The surface this antibody Fv covers is a patch of beta strands and adjoining loops on a bacterial PDZ domain-containing protein. The strands offer leucines, a valine and a tyrosine among several arginines, and the loops add aspartates, a proline and another tyrosine.

Target sequence: MRTRLMTLLMLLPLPAVAGGGSASSLQWQQGEARLALHSTEGQIQVEAARPEGRFGVRRGDRILRVDDTPVYQIDHLSRALIDSPAARAYLLLRRERRLVSVAVDVDAWRQALDAPPPPPPPPPPPPPRP

Starting design: VH: EVQLVQSGAEVKKPGESLKISCKGSGYTFTEYLIGWVRQMPGKGLEWMGYIDPENNRARYSEKFKVQVTISADKSISTAYLQWSSLKASDTAMYYCARTGVSPIGSPYFDVWGQGTLVTVSS VL: DIVMTQTPLSLSVTPGQPASISCRSSQSVLLYEGLNYLHWYLQKPGQSPQLLIYEASNRFSGVPDRFSGSGSGTDFTLKISRVEAEDVGVYYCMQSLKFPYTFGQGTKVEIK

This is the structural model for those sequences.
């Protein structure tokens, strides 16, 4: 199933470790960089990850573990990466039909997971004078 | 048939190096992690660590982290366990095992090699 | 490290009778409702271990239905409804929730 990118997503807050209401979806974009994750039925799937080298994962990957701790909702993933004491963490992924262990940059992930909400849109211009 | 075939038994002296092998067949080698398990004489099983054969990245139990090196050569579907300086306490049976993972990340060992007996004595 | 404790350590069983092996973990190995990172292996004499049960209660392919697993959290049980001569060996539980993965000390099952 293809993920739609919608302009509206840039206006929504992306919670880092909010209460359980953010457990199923993450959408983050800044310039050309993008990370989109979705969790259903206890499985975290990467919907988008650009540039590839920044996050270490690819569209279609399933994130199974962080530093060998199981993760099955996005808030579990967020907690594991935000609490990591090292500059790098190891993700266990299912990529297509194989298991892949990748080292990822914790700071890059924290930027996406801890991103502040986008600023409100500017007020509309005043109506023109008659 | 999925198989893991390990190299033969070894008799070594303390201080010698050793590299034992585990060759996979009957499946795509890079699709699974390979774990190593130690069984000391008359004792139970101890997990040592695993290797991702695709990118040659190993993770170790802290107990074994400085004692062994785990590696793989995907071009010949082979994983390795290596010591730079053996001790008498390294005497044990060593198994490799293919790590299956459930869809939500629960690792278990679904295929085991036949074991390699390593004996270290003066 | 999560310590896995098996009881009994040795068990003599009359052929055809049931057997039950307990495995307790020092910490819960339940991550999500119903998902226990607990697996059972059998090592027959002179052989490599083989997987019997994964995730507490799922029989691995080819394992006879006389083997069953149950339990959750910290307390798990492997049952053999009718022990056969081929079931002799050492049974191990293993947790894979937290690194390092750890095994119980084993339960030796013999025929009397």
């Amino acid at each position: 199933m293809r993920t739609r990118l919608m302009t509206l997503l840039m206006l929504l807050p992306l919670p880092a470790v909010a209460g359980g209401g953010s457990a199923s979806s993450l959408q983050w974009q800044q310039g050309e960089a993008r990370l989109a994750l979705h969790s259903t039925e206890g499985q975290i799937q990467v919907e988008a990850a650009r540039p590839e080298g920044r996050f270490g994962v690819r569209r279609g990957d399933r994130i199974l573990r962080v530093d060998d701790t199981p993760v099955y909702q996005i808030d579990h993933l967020s907690r594991a990466l935000i609490d990591s004491p090292a500059a790098r963490a190891y993700l266990l992924l299912r990529r297509e039909r194989r298991l892949v262990s990748v080292a990822v940059d914790v700071d890059a992930w924290r930027q996406a997971l801890d991103a502040p909400p986008p600023p409100p849109p500017p007020p509309p211009p005043p109506p023109p004078r008659p | 048939e999925v198989q893991l075939v390990q190299s033969g038994a070894e008799v070594k002296k303390p201080g010698e190096s050793l590299k034992i092998s585990c060759k996979g067949s009957g499946y795509t080698f890079t699709e699974y992690l390979i774990g190593w398990v130690r069984q000391m004489p008359g004792k139970g099983l101890e997990w040592m660590g695993y290797i991702d054969p695709e990118n040659n990245r190993a993770r170790y139990s802290e107990k074994f982290k400085v004692q062994v090196t785990i590696s793989a050569d995907k071009s010949i579907s082979t994983a390795y366990l290596q010591w730079s300086s053996l001790k008498a306490s390294d005497t044990a049976m060593y198994y490799c095992a293919r790590t299956g993972v459930s869809p939500i990340g629960s690792p278990y060992f679904d295929v085991w090699g036949q074991g390699t007996l390593v004996t270290v004595s003066s | 490290d999560i310590v896995m404790t098996q009881t009994p350590l040795s068990l003599s069983v009359t052929p055809g009778q049931p057997a039950s092996i307990s495995c307790r973990s020092s910490q819960s190995v339940l991550l999500y409702e119903g998902l226990n990172y607990l697996h059972w292996y059998l090592q027959k004499p002179g052989q490599s271990p083989q997987l019997l049960i994964y995730e507490a209660s799922n029989r691995f392919s080819g394992v006879p239905d006389r083997f069953s697993g149950s339990g959750s959290g910290t307390d798990f049980t492997l049952k053999i409804s009718r022990v056969e001569a081929e079931d002799v060996g050492v049974y191990y539980c293993m947790q894979s929730l937290k690194f390092p993965y750890t095994f119980g000390q084993g339960t030796k099952v013999e025929i009397k």

Every structure and every change in binding described here is a computed prediction, not a measurement. Binder residues are marked VH or VL and numbered sequentially along each chain. Each step makes one substitution in the template, meaning the best design so far.

Step 1 changes VH glycine 105 to arginine, and the design ranks worse. In the template, this CDR-H3 glycine hydrogen-bonds through its backbone to target Arg65. The variant has no reliable pose, but a long, positive side chain may be hard to fit so near another arginine.

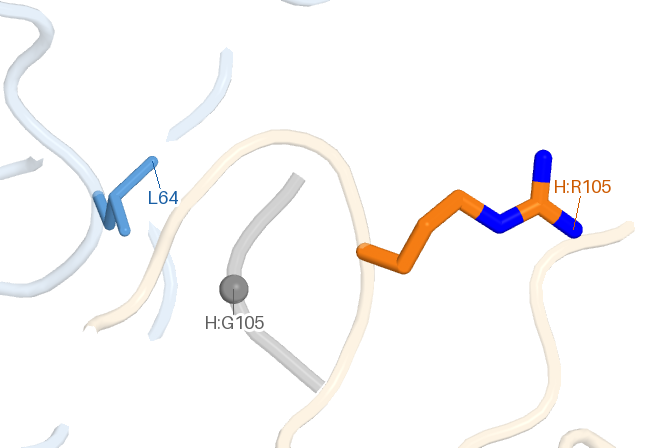
VH glycine 105 to arginine, laid onto the template's pose near target Leu64, with the old residue gray, the new one orange and the target's residues blue. These views use one predicted model apiece and draw its polar contacts as dashes; the description keeps to bonds found in a majority of the models.

In step 2, VH valine 101 to glutamate lowers predicted affinity. The valine rests against target Leu99, and its backbone hydrogen-bonds to target Arg94. The model cannot place the variant with confidence. One plausible cost is putting a carboxylate against a leucine, where it would have to shed water.

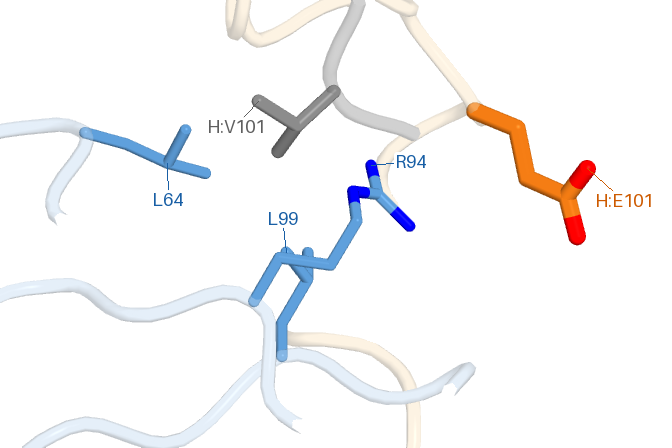
VH valine 101 to glutamate, laid onto the template's pose with target Leu64, Arg94 and Leu99.

Step 3, VH threonine 99 to leucine, also ranks lower. The threonine only grazes target Leu99 and the variant's pose is uncertain, so the contacts do not explain the drop.

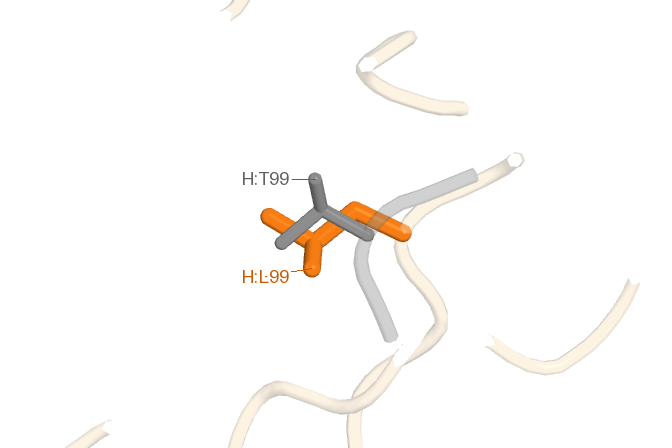
VH threonine 99 to leucine, with no target residue close enough to draw.

Changing VL tyrosine 32 to methionine in step 4 leaves the rank about level. The CDR-L1 tyrosine lies against target Tyr72, whereas methionine finds no lasting contact. That ring contact seems dispensable, though the template keeps its tyrosine.

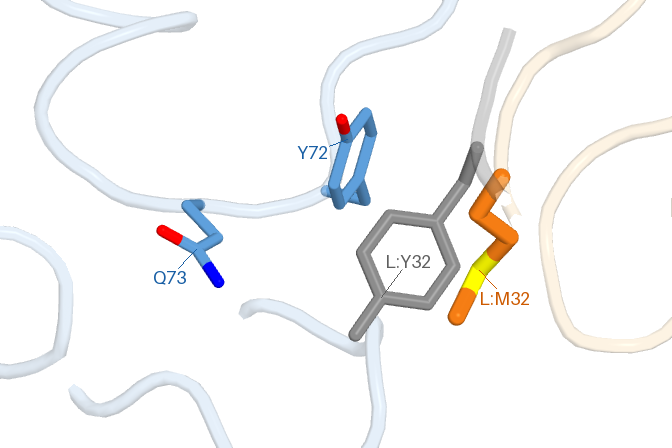
VL tyrosine 32 to methionine, beside target Tyr72 and Gln73.

Step 5 takes VH leucine 33 to isoleucine, and the design is less likely to bind, by the model. The CDR-H1 leucine touches target Leu99, while the variant has no dependable pose. Both side chains are hydrophobic and equal in size, so shape probably matters: isoleucine branches closer to the backbone.

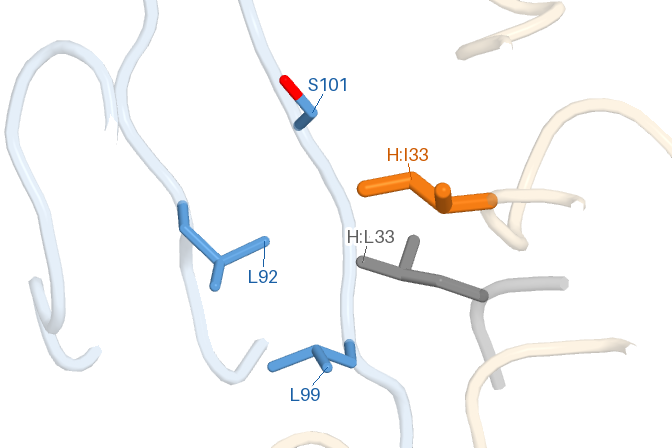
VH leucine 33 to isoleucine, with target Leu92, Leu99 and Ser101.

Step 6, VH arginine 57 to phenylalanine, ranks far better and becomes the template. The CDR-H2 arginine hydrogen-bonds to the backbone of target Ser101, whereas phenylalanine packs against target Tyr90 and Ser101. Elsewhere, VH Val101 gains contact with target Leu64 and Leu92, and VH Tyr50 loses its packing against target Asp68. A flat, uncharged ring probably suits this strand surface better than a flexible cation, and may help seat CDR-H3 on the leucines.

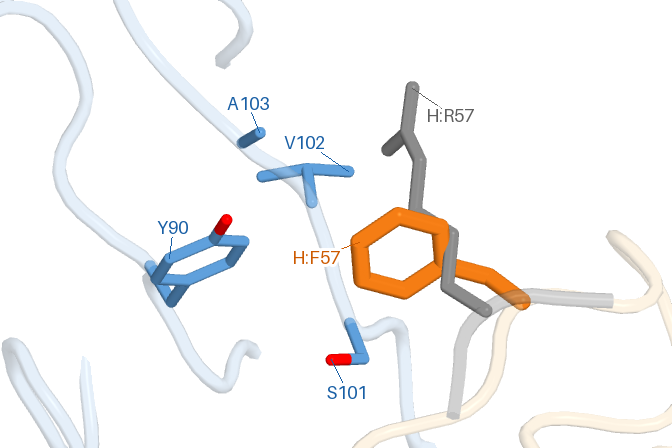
VH arginine 57 to phenylalanine, with target Tyr90, Ser101, Val102 and Ala103.

With VH serine 102 to glycine in step 7, predicted affinity decreases sharply. Serine just brushes target Leu64, and glycine just brushes target Arg94. Their neighbours change more: VH Val101 leaves target Leu64 and Leu92, and VH Gly105 loses its hydrogen bond to target Arg65. New contacts with target Glu41, Gln43 and Arg98 evidently do not compensate. Glycine's extra backbone freedom may let CDR-H3 slip out of shape.

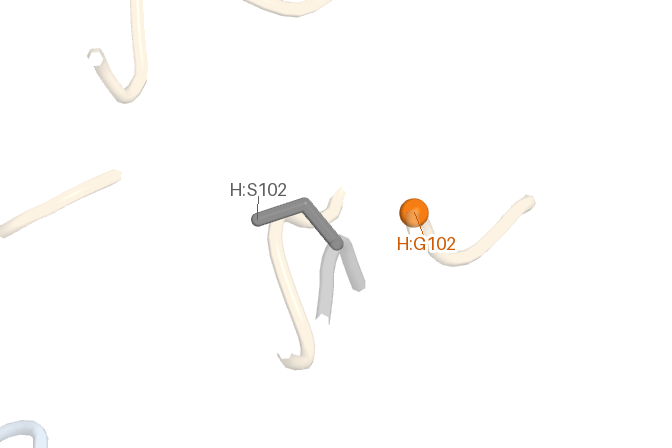
VH serine 102 to glycine, with no target residue near enough to show.

Step 8 changes VH proline 103 to leucine, with little effect on rank. Either residue sits against target Gln43, so the larger side chain appears to add nothing. Proline stays.

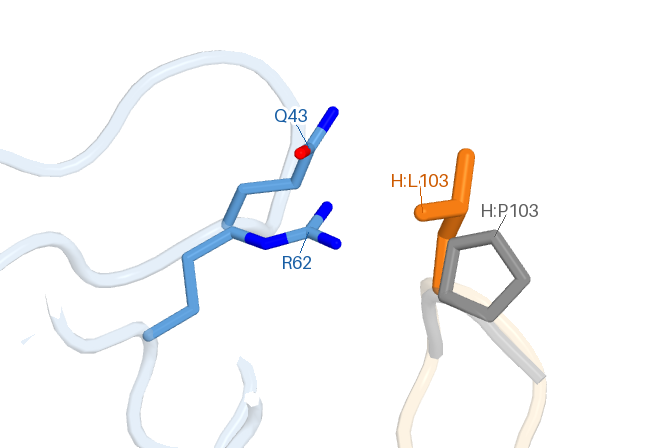
VH proline 103 to leucine, near target Gln43 and Arg62.

In step 9, VL tyrosine 32 to phenylalanine ranks about the same and is not kept. In this template, the tyrosine touches target Tyr72 and His76 and hydrogen-bonds to the Tyr72 backbone. Phenylalanine lacks that bond and lies against target Tyr72 and Gln73. Together with the methionine result, this suggests a tolerant position.

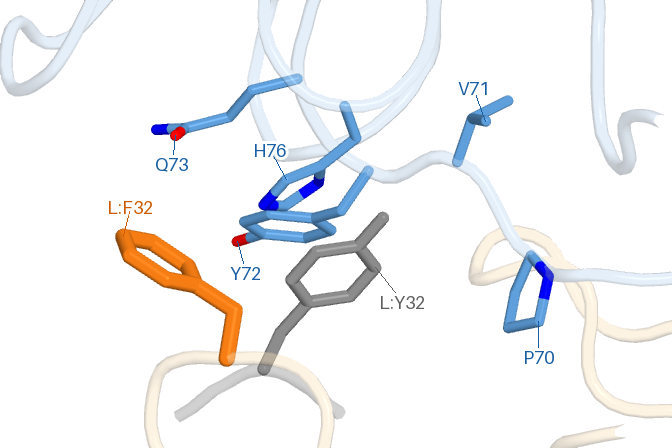
VL tyrosine 32 to phenylalanine, with target Pro70, Tyr72, Gln73 and His76.

Predicted affinity hardly moves in step 10, VH threonine 30 to aspartate. Both residues only skim target Arg98 and Leu99, and the new charge forms no salt bridge with the arginine. VL Tyr32 gains a hydrogen bond to target His76, to no evident benefit. Threonine stays.

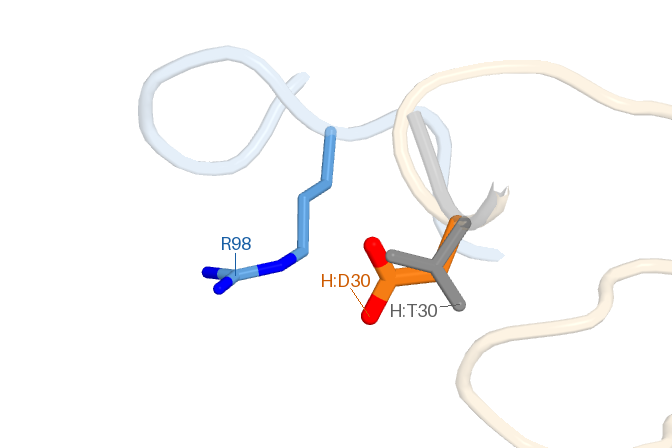
VH threonine 30 to aspartate, near target Arg98.

Step 11 takes VL phenylalanine 99 to serine, which ranks higher and is carried forward. The CDR-L3 phenylalanine simply leans on target Asp68, while serine both touches it and hydrogen-bonds to it. VL Tyr101 gains a hydrogen bond to the same aspartate, and VH Asp52 gains one to target Ser101. VH Arg59 trades its salt bridge with target Asp68 for plain packing and leaves target Tyr90. The likely reason for the gain is that hydroxyl donors satisfy a carboxylate better than a nonpolar ring does.

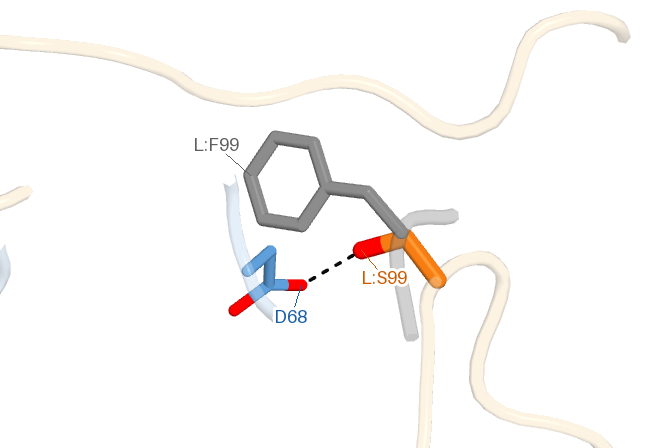
VL phenylalanine 99 to serine, beside target Asp68.

Step 12, VH glutamate 54 to arginine, ranks far worse. The glutamate lies against target Arg98 and Val100 and forms a salt bridge with Arg98. Arginine keeps the valine contact but brings positive charge close to target Arg95 and Arg98. Backbone hydrogen bonds from VH Thr30 to target Leu99 and from VH Glu31 to target Arg94 also disappear. Replacing attraction with repulsion probably unsettles neighbouring CDR-H1 as well.

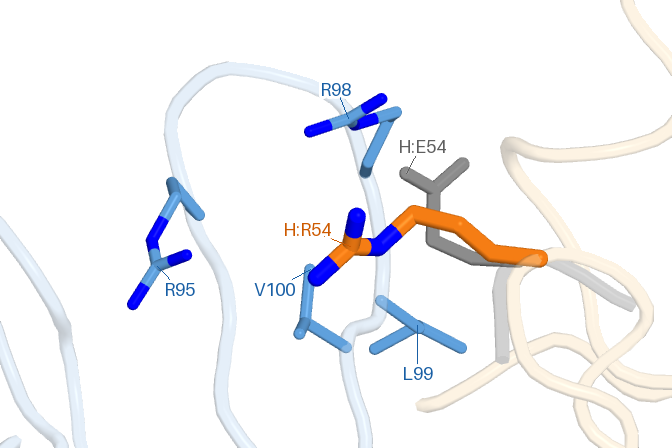
VH glutamate 54 to arginine, with target Arg95, Arg98, Leu99 and Val100.

In step 13, VH aspartate 52 to valine increases predicted affinity and joins the template. Aspartate touches target Val100 and Ser101 and hydrogen-bonds to the serine's backbone and side chain. Valine keeps only the Val100 contact, while VH Tyr50 gains packing and a hydrogen bond with target Asp68. Burying a charge beside a valine may cost more than the aspartate's hydrogen bonds repay, which would favor a compact nonpolar residue.

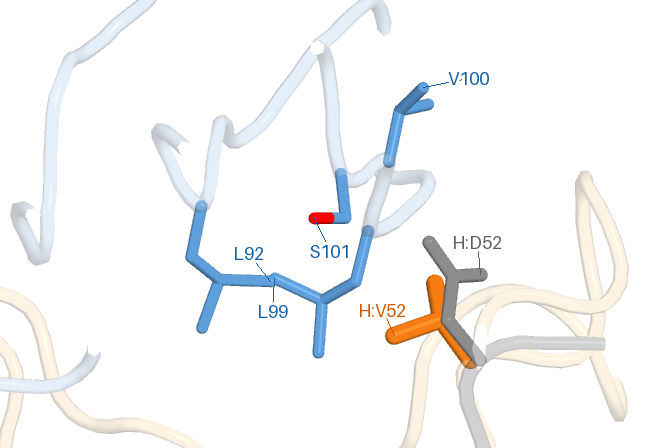
VH aspartate 52 to valine, with target Leu92, Leu99, Val100 and Ser101.

Step 14 changes that VH valine 52 to phenylalanine, and the model finds binding far less likely. The ring reaches target Leu92 and Ser101 as well as Val100. However, VH Thr30 and Glu31 lose their backbone hydrogen bonds to target Leu99 and Arg94, and VH Arg59 leaves target Asp68. The ring seems too bulky, making its own contacts at its neighbours' expense.

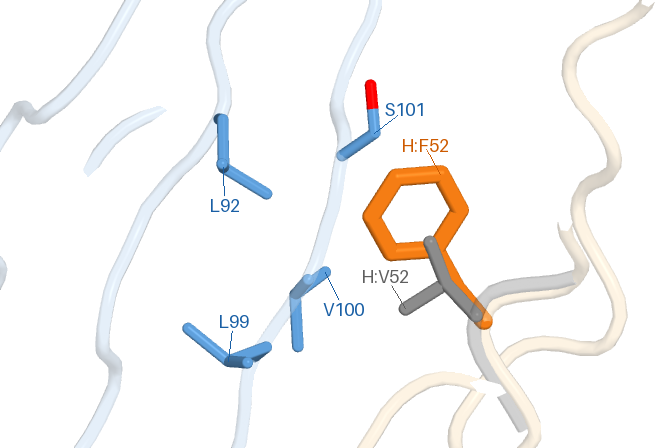
VH valine 52 to phenylalanine, with the template laid onto the variant's pose beside target Leu92, Leu99, Val100 and Ser101.

VL tyrosine 101 to tryptophan, in step 15, roughly ties with the template. Both residues touch target Asp68 and hydrogen-bond to it, so the indole NH can apparently stand in for the hydroxyl. At that aspartate, VL Ser99 adds a backbone hydrogen bond and VH Tyr50 loses its packing. Tyrosine is retained.

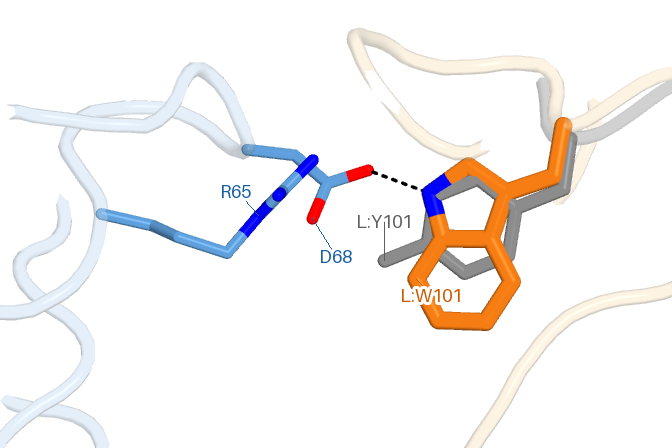
VL tyrosine 101 to tryptophan, with target Arg65 and Asp68.

Step 16, VH tyrosine 50 to isoleucine, leaves the rank essentially unchanged and is not adopted. Tyrosine touches and hydrogen-bonds to target Asp68, whereas isoleucine holds no consistent contact, and VH Val52 picks up contact with target Ser101. The aspartate may already have enough partners in VL.

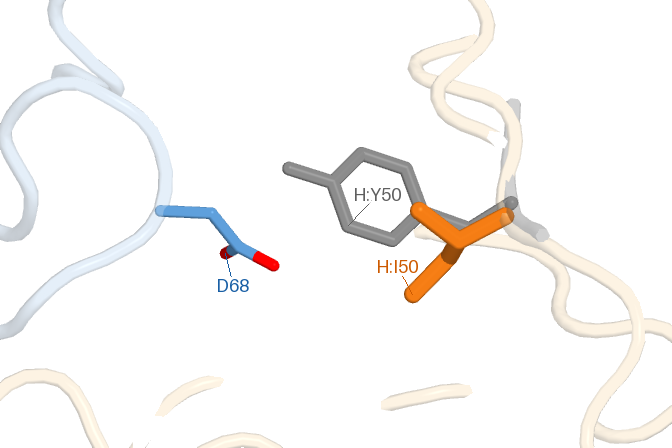
VH tyrosine 50 to isoleucine, near target Asp68.

The best design overall comes from step 13 and carries VH arginine 57 to phenylalanine, VL phenylalanine 99 to serine and VH aspartate 52 to valine. It ranks far better than the start, and its interface is predicted with confidence.

Final design: VH: EVQLVQSGAEVKKPGESLKISCKGSGYTFTEYLIGWVRQMPGKGLEWMGYIVPENNFARYSEKFKVQVTISADKSISTAYLQWSSLKASDTAMYYCARTGVSPIGSPYFDVWGQGTLVTVSS VL: DIVMTQTPLSLSVTPGQPASISCRSSQSVLLYEGLNYLHWYLQKPGQSPQLLIYEASNRFSGVPDRFSGSGSGTDFTLKISRVEAEDVGVYYCMQSLKSPYTFGQGTKVEIK

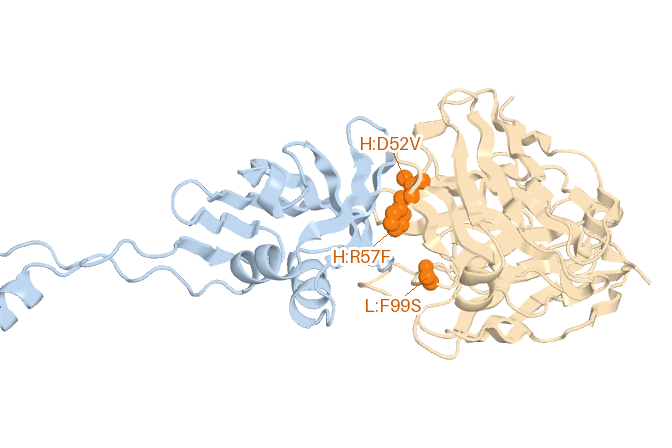
The whole final complex, with the target pale blue, the binder pale orange and the side chains that differ from the start as orange spheres.

Over the target's strands, the predictions favor nonpolar side chains of closely matched size. That means phenylalanine at VH 57 against target Tyr90, valine at VH 52 against target Val100, and VH Leu33 and Val101 on the patch around target Leu92 and Leu99. At charged sites they favor polar partners: glutamate at VH 54 for target Arg98, and serine at VL 99 with a hydrogen-bonding aromatic at VL 101 for target Asp68. They also favor keeping VH Thr99, Ser102 and Gly105 in CDR-H3, whose backbone bonds to target Arg65 and Arg94.

VH 30, 50 and 103 and VL 32 tolerate the substitutions tried. The things to avoid, by the model, are arginine at VH 54 or 105, glutamate at VH 101, isoleucine at VH 33, leucine at VH 99, glycine at VH 102 and a large ring at VH 52.